How do you get a nanobody to grip a surface where acidic and basic side chains sit right beside small hydrophobic ones? Polar groups give up their water when buried and need partners in return, while the hydrocarbon between them needs a close fit. That was the problem at this site on a phage tail assembly protein from unclassified Richelia. All structures and binding effects described here were predicted by computation, and none was measured.

The target sequence, possibly one domain of the protein: MITEFNFILPKGLVDVEGKIHQQGVMRLTTAKDELYVYSYHDIPPNPAYKVFTMLSRVIVRLGELTILTPELLENLFIHDLAYLREFYNRINQQGSTDIPVQCPQCGTNFKQELVLSGES

The starting nanobody: EVKLVESGGGLVQPGGSLRLSCAASGSNFIFELVGWYRQTPGKQRDLVADITLGGSTFYGDSVKGRFTISRDNTKNTVYLQMNSLKPEDTAVYYCYGKLMYGGPYWGQGTQVTVSS

Co-folded model of the target and the binder:
């Protein structure tokens, strides 16, 4: 069973030295991760911040960055954040990289392969 | 408690080889990321190499092609094979590990000296 997955960010996270980090590894989320994120205390509470808290736990590395914090991930470009949210959902819900899409004309749902892993 | 114990350091001639080992002791657990940093006097620790639980590896530019990292998850041990050693590889080498739910943890360091 594969428990970690390689990804490449569309834009990349830019660090304080201007270095761009695009290639990374994300692992499957566990029940312990869910419990941790649910009990994480924001002041003031911000439910939207829970995505950063979870991503910081399950991203094993991003480029040369091996210690990730929610604060570091705030620097993600919006395109990359959306990519990571979708990637996270895919590996944890279906074990695949197919993305569900909806027909704009009829509302019918179907799947389209997201190009994340063409070699497995 | 997690403890990391390095071994295999020492004095070696330029062009020689050393194999570092780092064994984890304590509770039963597996590192999601484990590897090696090195430090010369007066400088910050530099990432040398690391390896994920799934086998994805990273090497610093100055060691690519000369060093090889591997891990044995059944022994909770990581290895660094260092070939074609140069005087600039002289440093204290630190094992580090990151658990899924904890860390990072650091070893005490082992001295590697490359000198004729």
């Amino acid at each position: 069973m594969i428990t970690e997955f390689n990804f490449i960010l569309p834009k990349g996270l830019v660090d304080v030295e201007g270095k761009i980090h695009q290639q990374g590894v994300m692992r499957l989320t566990t029940a312990k991760d869910e419990l941790y994120v649910y009990s994480y205390h924001d002041i003031p509470p911000n439910p939207a911040y829970k995505v950063f808290t979870m991503l910081s736990r399950v991203i094993v590395r991003l480029g040369e960055l091996t210690i990730l914090t929610p604060e570091l991930l705030e620097n993600l470009f919006i395109h990359d954040l959306a990519y990571l949210r979708e990637f996270y959902n895919r590996i944890n819900q279906q074990g695949s990289t197919d993305i569900p899409v909806q027909c704009p004309q009829c509302g019918t749902n179907f799947k389209q392969e997201l190009v994340l892993s063409g070699e497995s | 408690e997690v403890k990391l114990v390095e071994s295999g350091g020492g004095l070696v001639q330029p062009g020689g080889s050393l194999r570092l080992s780092c064994a984890a002791s304590g509770s039963n657990f597996i590192f999601e990321l484990v590897g090696w940093y090195r430090q010369t006097p007066g400088k910050q620790r530099d990432l040398v190499a690391d390896i994920t639980l799934g086998g994805s590896t990273f090497y610093g530019d100055s060691v690519k092609g000369r060093f090889t990292i591997s891990r044995d998850n059944t022994k909770n041990t990581v290895y660094l094979q260092m070939n074609s050693l140069k005087p600039e590889d002289t440093a204290v080498y630190y094992c580090y590990g990151k658990l899924m739910y904890g860390g990072p943890y650091w070893g005490q360091g082992t001295q590697v000296t490359v000198s004729s």

Numbering is sequential along each chain, with no antibody scheme. Each step made one or more replacements in the template, meaning the best design up to that point, and was judged against it.

In step 1, L33D was predicted to be a much weaker binder than the template. The binder's Leu33, in CDR1, had rested against target Val60 and Thr66, and with Asp there no reliable complex emerged. The likely trouble was a carboxylate shedding water to face a largely nonpolar patch.

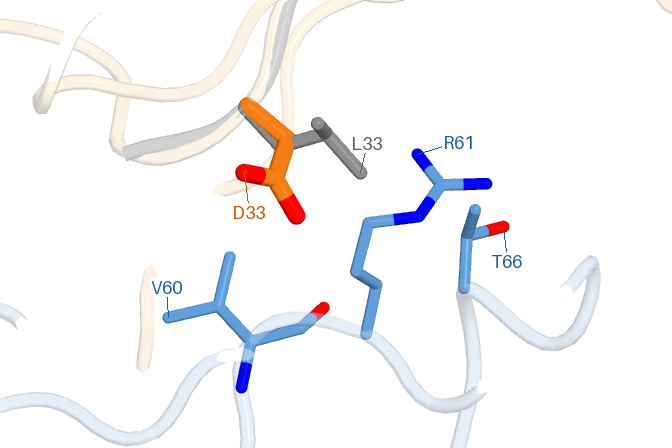
L33D laid onto the earlier pose near target Val60, Arg61 and Thr66, with the old side chain gray, the new one orange and target residues blue. Dashes in these pictures mark polar contacts in a single prediction; the description keeps to bonds found in a majority of the models.

Step 2, T52Y, came out far worse in the prediction. Binder Thr52, in CDR2, had hydrogen bonded to Glu4 on a target strand, whereas the Tyr variant could not be placed with confidence. Tyr also has a hydroxyl, but carries it beyond a bulky ring, probably too far out for the same job.

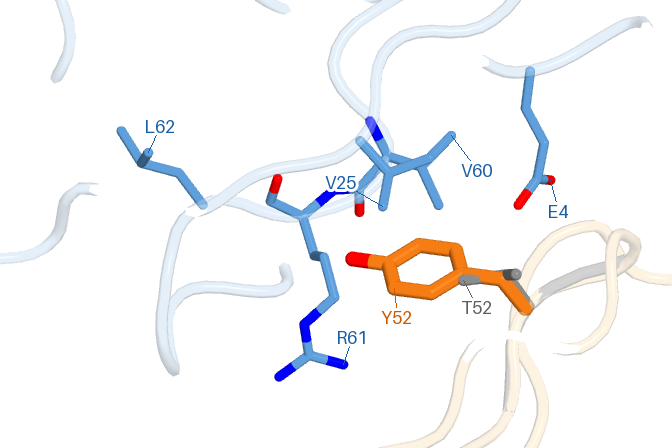
T52Y overlaid on the earlier pose, with target Glu4, Val25, Val60, Arg61 and Leu62.

In step 3, the binder bearing L53V/M100R was expected to stick better, and it became the template. Position 53 in CDR2 only grazed target Glu4, as Leu or Val. In CDR3, Arg100 lay against target Arg27 as Met had, despite the like charges. Binder Ser56 gained a hydrogen bond to target Asn6, and binder Tyr101 traded packing on target Thr30 for packing and a hydrogen bond with Asp33. Those neighboring gains may have outweighed any repulsion, but neither replacement can be credited alone.

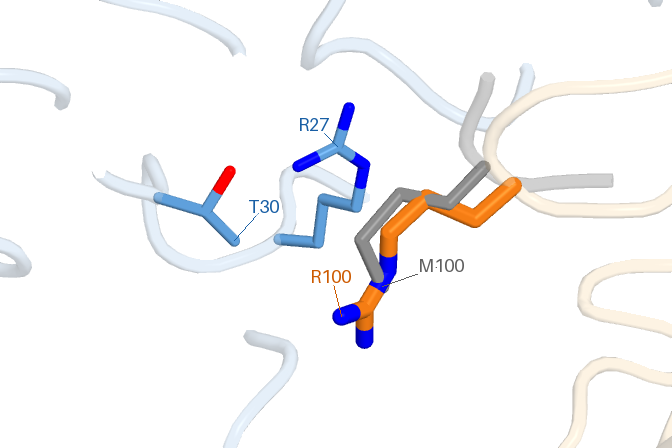
M100R beside target Arg27 and Thr30.

With T52H in step 4, predicted affinity fell sharply. The template's Thr52 both touched target Glu4 and hydrogen bonded to it, and His gave no dependable pose. An imidazole can donate a hydrogen bond, so size or geometry seemed the likelier obstacle.

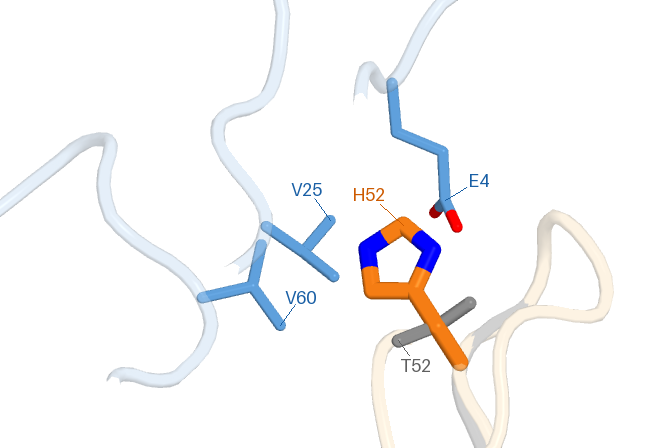
T52H superimposed on the earlier pose, with target Glu4, Val25 and Val60.

Step 5, L33P/G54A, seemed to hurt modelled binding badly. Binder Leu33 had covered target Val60 and Thr66, and the backbone of binder Gly54 had hydrogen bonded to target Glu4. The variant had no convincing placement. Both replacements restrict backbone freedom, so either could have distorted its loop.

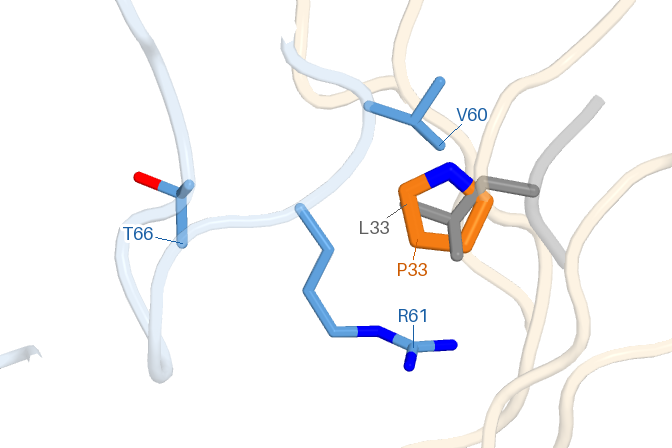
L33P with target Val60, Arg61 and Thr66.

Under V53K/Y101F in step 6, the computed interface became much weaker. Binder Lys53 hardly reached target Glu4, much like Val, and formed no salt bridge. Binder Tyr101 had hydrogen bonded to target Thr30 and Asp33 and leaned on Lys32, Asp33 and Arg57, while Phe merely brushed Arg57. Binder Lys98 also lost its bond to the target Thr66 backbone, though binder Thr52 gained contact with Val60. The missing hydroxyl was a plausible cause, but Lys53 could have contributed.

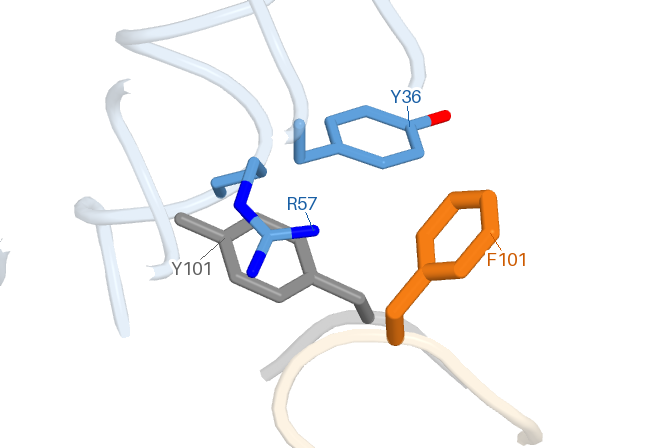
Y101F with the old binder laid onto the new pose, near target Tyr36 and Arg57.

Step 7, T52N, gave a far weaker predicted binder. In place of binder Thr52's hydrogen bond and packing with target Glu4, there was no trustworthy pose. Since even this modest polar side chain fared like Tyr and His, the position probably depended on Thr's short, branched shape and the exact placement of its hydroxyl.

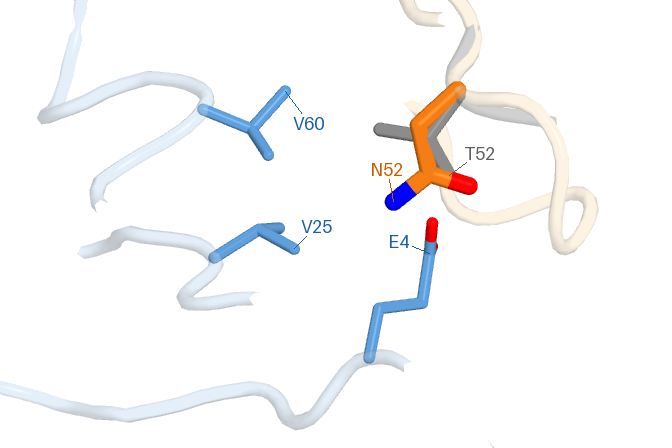
T52N set onto the earlier pose, with target Glu4, Val25 and Val60.

In step 8, Y101P was computed to be far worse than the template. Binder Pro101 kept contact with target Lys32 but lost Tyr's hydrogen bonds to Thr30 and Asp33 and its packing on Asp33 and Arg57. Binder Ser56 also let go of target Asn6. This lone replacement showed that position 101 mattered, presumably because Tyr could reach across to these polar residues, although Pro may also have bent CDR3.

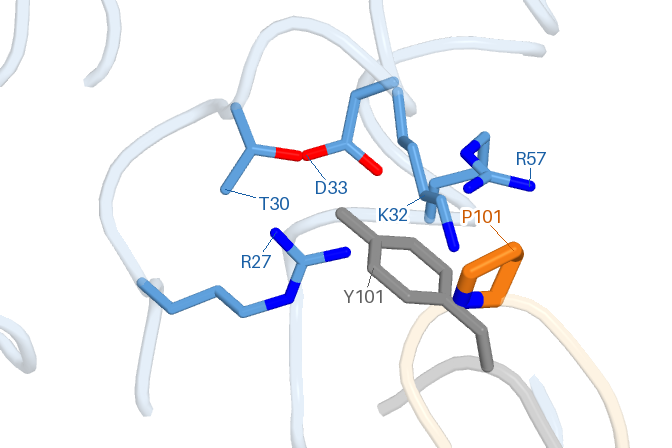
Y101P among target Arg27, Thr30, Lys32, Asp33 and Arg57.

The binder carrying G54N/S56G in step 9 was expected to hold on less well. In CDR2, Asn54 hydrogen bonded to target Thr3 and lay against Glu4, replacing Gly's backbone bond to Glu4. Gly56 had no lasting contact where Ser had bonded to target Asn6. Binder Tyr101 also shifted from target Asp33 toward Thr30. The new contacts apparently did not repay the lost ones.

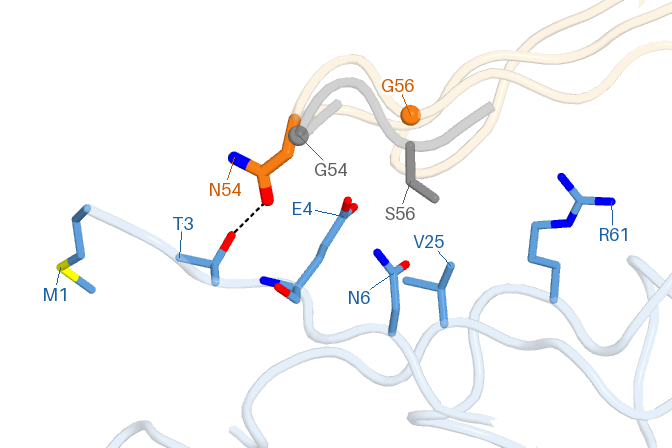
G54N/S56G with target Met1, Thr3, Glu4, Asn6, Val25 and Arg61.

When L33M went in at step 10, predicted affinity fell. Binder Met33 retained Leu's contacts with target Val60 and Thr66 and added Arg61, so the contacts did not explain the drop. One possibility is that a flexible, unbranched chain costs more to hold still than Leu does.

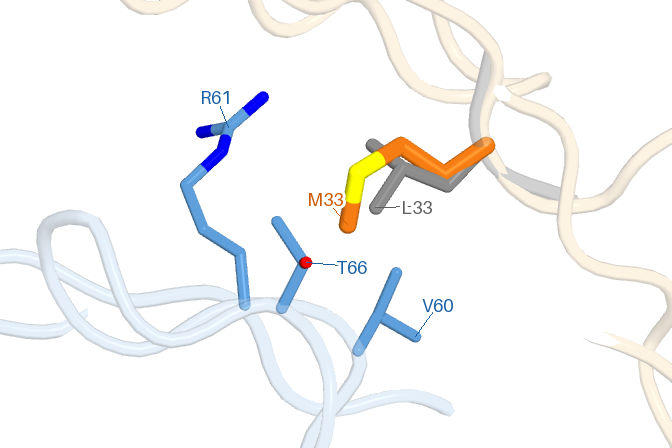
L33M against target Val60, Arg61 and Thr66.

Step 11, Y96L/K98R, seemed not to matter much for modelled binding, and the template stayed. In CDR3, Arg98 hydrogen bonded to the backbone of target Val60 and Thr66 just as Lys had, which makes sense for two long, cationic donors. Binder Tyr96 had only skimmed target Thr66 and Ile67, and Leu skimmed Thr66. Binder Leu33 lost contact with Thr66, while binder Tyr37, Thr52 and Ser56 gained contacts with target Thr66, Val60 and the Arg61 backbone, respectively.

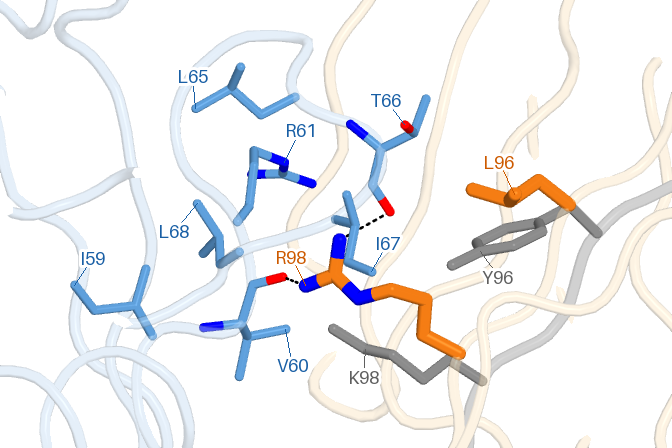
Y96L/K98R with target Ile59, Val60, Arg61, Leu65, Thr66, Ile67 and Leu68.

Under F58Y/K98Y in step 12, the predicted interface weakened greatly. Binder Phe58, in CDR2, had sat against target Arg61 and Glu64, and binder Lys98 had bonded to the target backbone. The variant found no credible pose. A stiff, neutral ring seemed a poor substitute for Lys, but the two effects could not be separated.

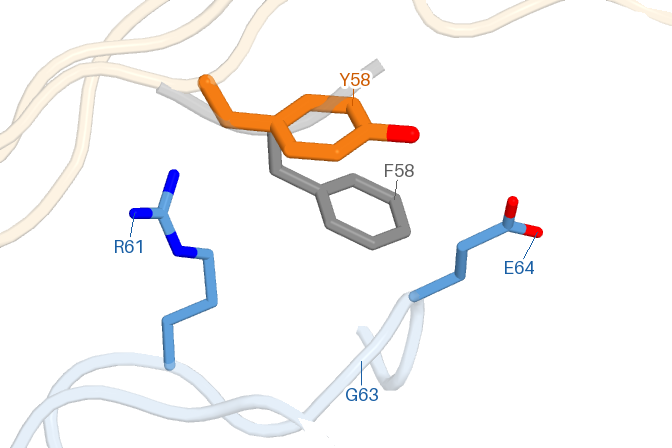
F58Y near target Arg61, Gly63 and Glu64.

Step 13, D50W, produced a much poorer binder by prediction. Binder Asp50, in CDR2, had formed a salt bridge with target Arg61, and the Trp variant could not be docked reliably. Trp removed the countercharge and added a great deal of bulk, either of which could account for the result.

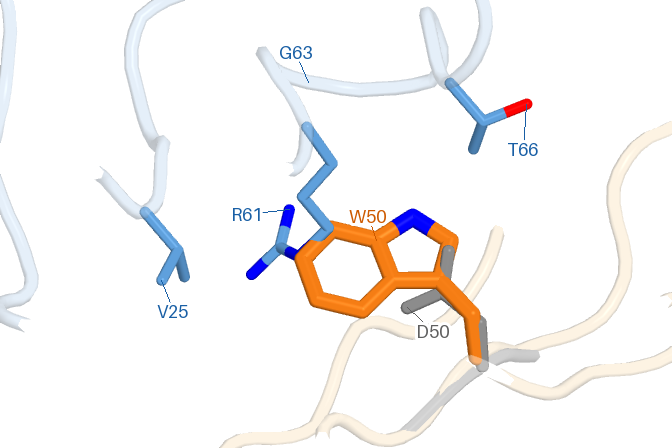
D50W laid onto the earlier pose, with target Val25, Arg61, Gly63 and Thr66.

In step 14, P104R came out better in the prediction and was carried forward as the template. Binder Pro104, in CDR3, had scarcely touched target Ile67. Arg packed against it and hydrogen bonded to the Thr66 backbone. Binder Ser56 gained hydrogen bonds to target Arg61, while binder Leu33 and Lys98 gave up their contacts with Thr66. Arg probably suited this loop because its hydrocarbon stem could lie along Ile while its tip reached a carbonyl.

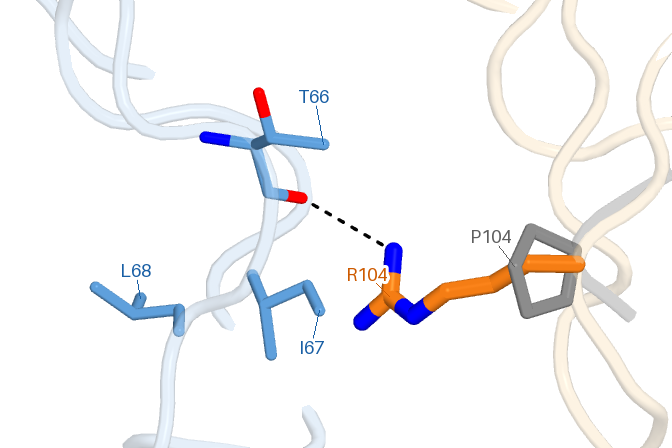
P104R beside target Thr66, Ile67 and Leu68.

The binder with L33G/S56N in step 15 was expected to stick far less well. Binder Gly33 had no side chain to replace Leu's contact with target Val60. Binder Asn56 kept Ser's bond to target Asn6, added one to Glu4 and touched Val25, but lost the bonds to Arg61. Binder Thr52 left Val25, while binder Lys98 regained the target Thr66 backbone and touched Ile67. Uncovering Val60 would fit the earlier results at position 33, though Asn56 may have shared the blame.

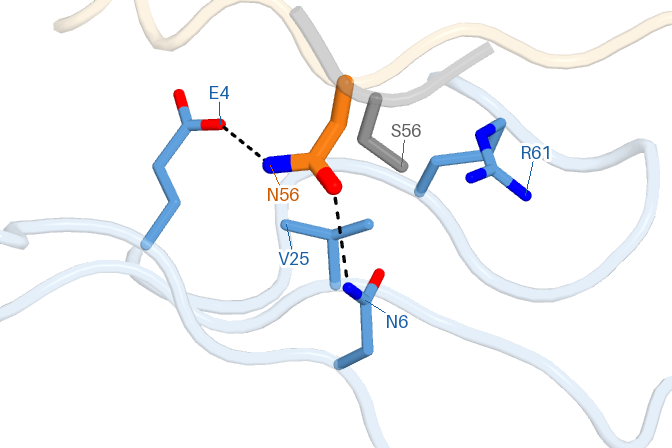
S56N with target Glu4, Asn6, Val25 and Arg61.

With D50R/Y101R in step 16, computed affinity dropped steeply. Binder Asp50 had paired with target Arg61, and binder Tyr101 had bonded to target Thr30 while resting on Lys32 and Asp33. No believable complex remained. Arg50 would have faced a like charge, and Arg101 could have done so near Lys32, so both were suspects.

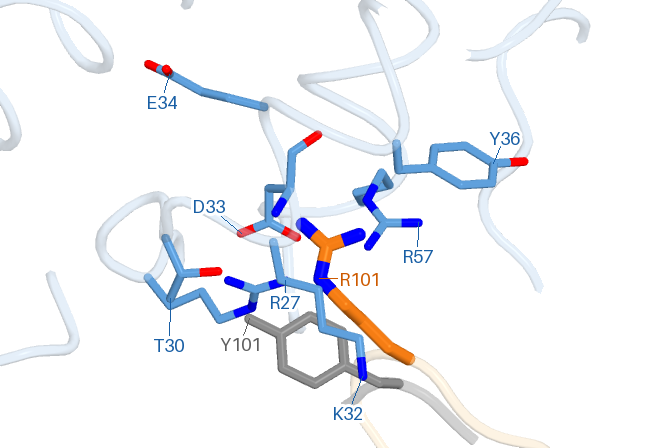
Y101R overlaid on the earlier pose, with target Arg27, Thr30, Lys32, Asp33, Glu34, Tyr36 and Arg57.

Step 17, F58Y/R100W, appeared to damage predicted binding severely. Binder Tyr58 gained a hydrogen bond to target Glu64 and still packed on Arg61 and Glu64, but lost Phe's contacts with Gln23 and Gly63. Binder Trp100 lay on target Arg27 without Arg's like charge, and the binder's framework Tyr37 lost its hydrogen bond to target Thr66. An added bond and a removed repulsion looked attractive, but the larger side chains may have disturbed the fit.

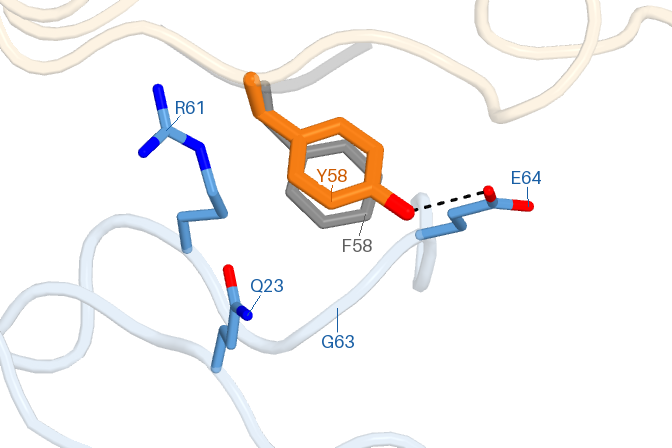
F58Y with target Gln23, Arg61, Gly63 and Glu64.

Under L33F/F58Y in step 18, the modelled interface became far weaker. Binder Phe33 made only glancing contact with target Val60, and binder Tyr58 again bonded to Glu64 while losing Gln23 and Gly63. Binder Glu32 came close to the like charge of target Glu4, binder Thr52 and Ser56 lost target Val25 and Asn6, and binder Tyr37 went from bonding with target Thr66 to simply touching it. Such scattered changes suggested that the binder had shifted, though neither ring was tested alone.

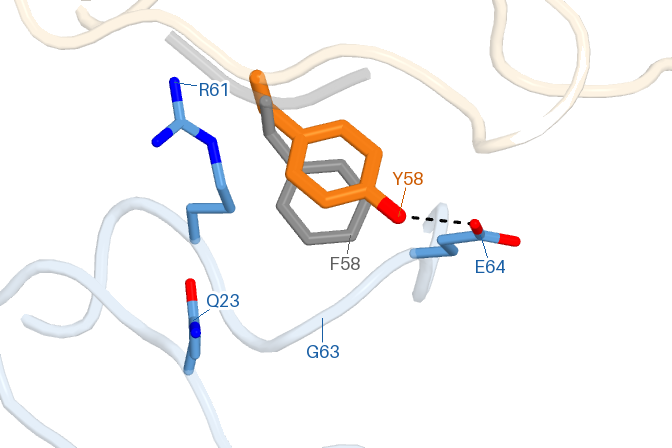
F58Y, from the L33F/F58Y variant, near target Gln23, Arg61, Gly63 and Glu64.

In step 19, K98S was predicted to bind much more weakly. In this template, binder Lys98 only grazed target Ile59 and Val60, and Ser made no persistent contact. So small a change in contacts did not explain so large a drop. The long, positive side chain may have supported CDR3 or the local charge balance, which would fit Arg being tolerated earlier.

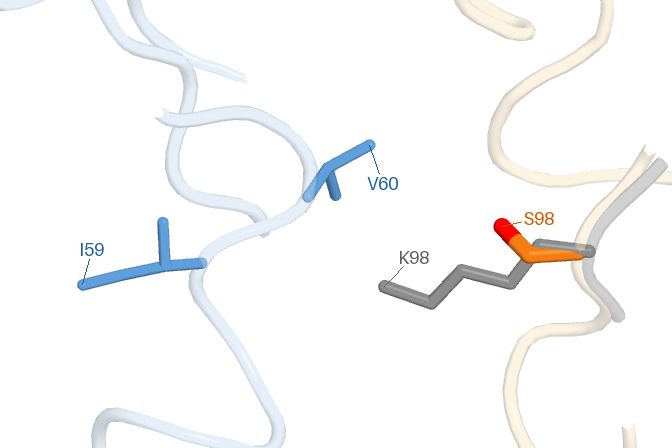
K98S near target Ile59 and Val60.

The best design overall was the step 14 template, carrying L53V/M100R/P104R. It was predicted to bind better than the starting nanobody, with moderate confidence in the modelled interface.

Its sequence: EVKLVESGGGLVQPGGSLRLSCAASGSNFIFELVGWYRQTPGKQRDLVADITVGGSTFYGDSVKGRFTISRDNTKNTVYLQMNSLKPEDTAVYYCYGKLRYGGRYWGQGTQVTVSS

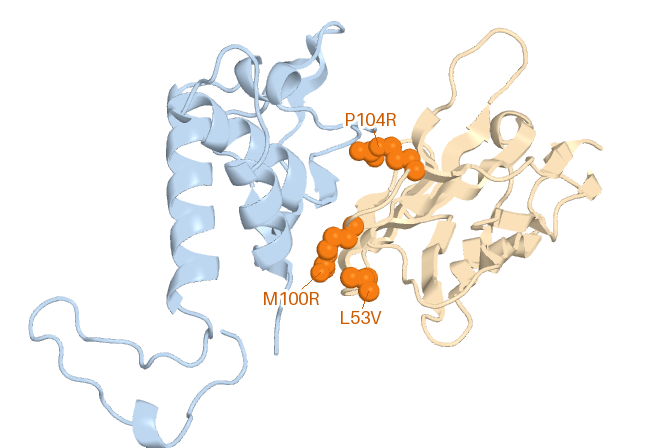
The whole final complex, with the target pale blue, the binder pale orange and side chains that differ from the start as orange spheres.

For this target, the predictions favored a closely fitted CDR2: Asp50 as the countercharge to target Arg61, compact Thr52 and the Gly54 backbone bonding to Glu4, and Ser56 bonding to Asn6 and Arg61. Phe58 covered the target's Gln23, Arg61, Gly63 and Glu64, and every variant with Tyr there did far worse, always alongside another replacement. In CDR1, they favored branched, aliphatic Leu33 on target Val60, next to Glu32, whose salt bridge with target Arg27 was never tested by replacement.

In CDR3, they favored a long cation at 98, Tyr101 with its ring and hydroxyl at the target's Thr30, Lys32 and Asp33, and Arg104 reaching the Thr66 backbone along Ile67. Val53 and Arg100 were supported only as a pair. The predictions argued against enlarging Thr52, swapping Asp50 for a bulky or positive residue, replacing Leu33 even with Met, shortening Lys98, or putting Pro at 101. They also gave little reason to chase a new hydrogen bond at the expense of contacts that already fitted.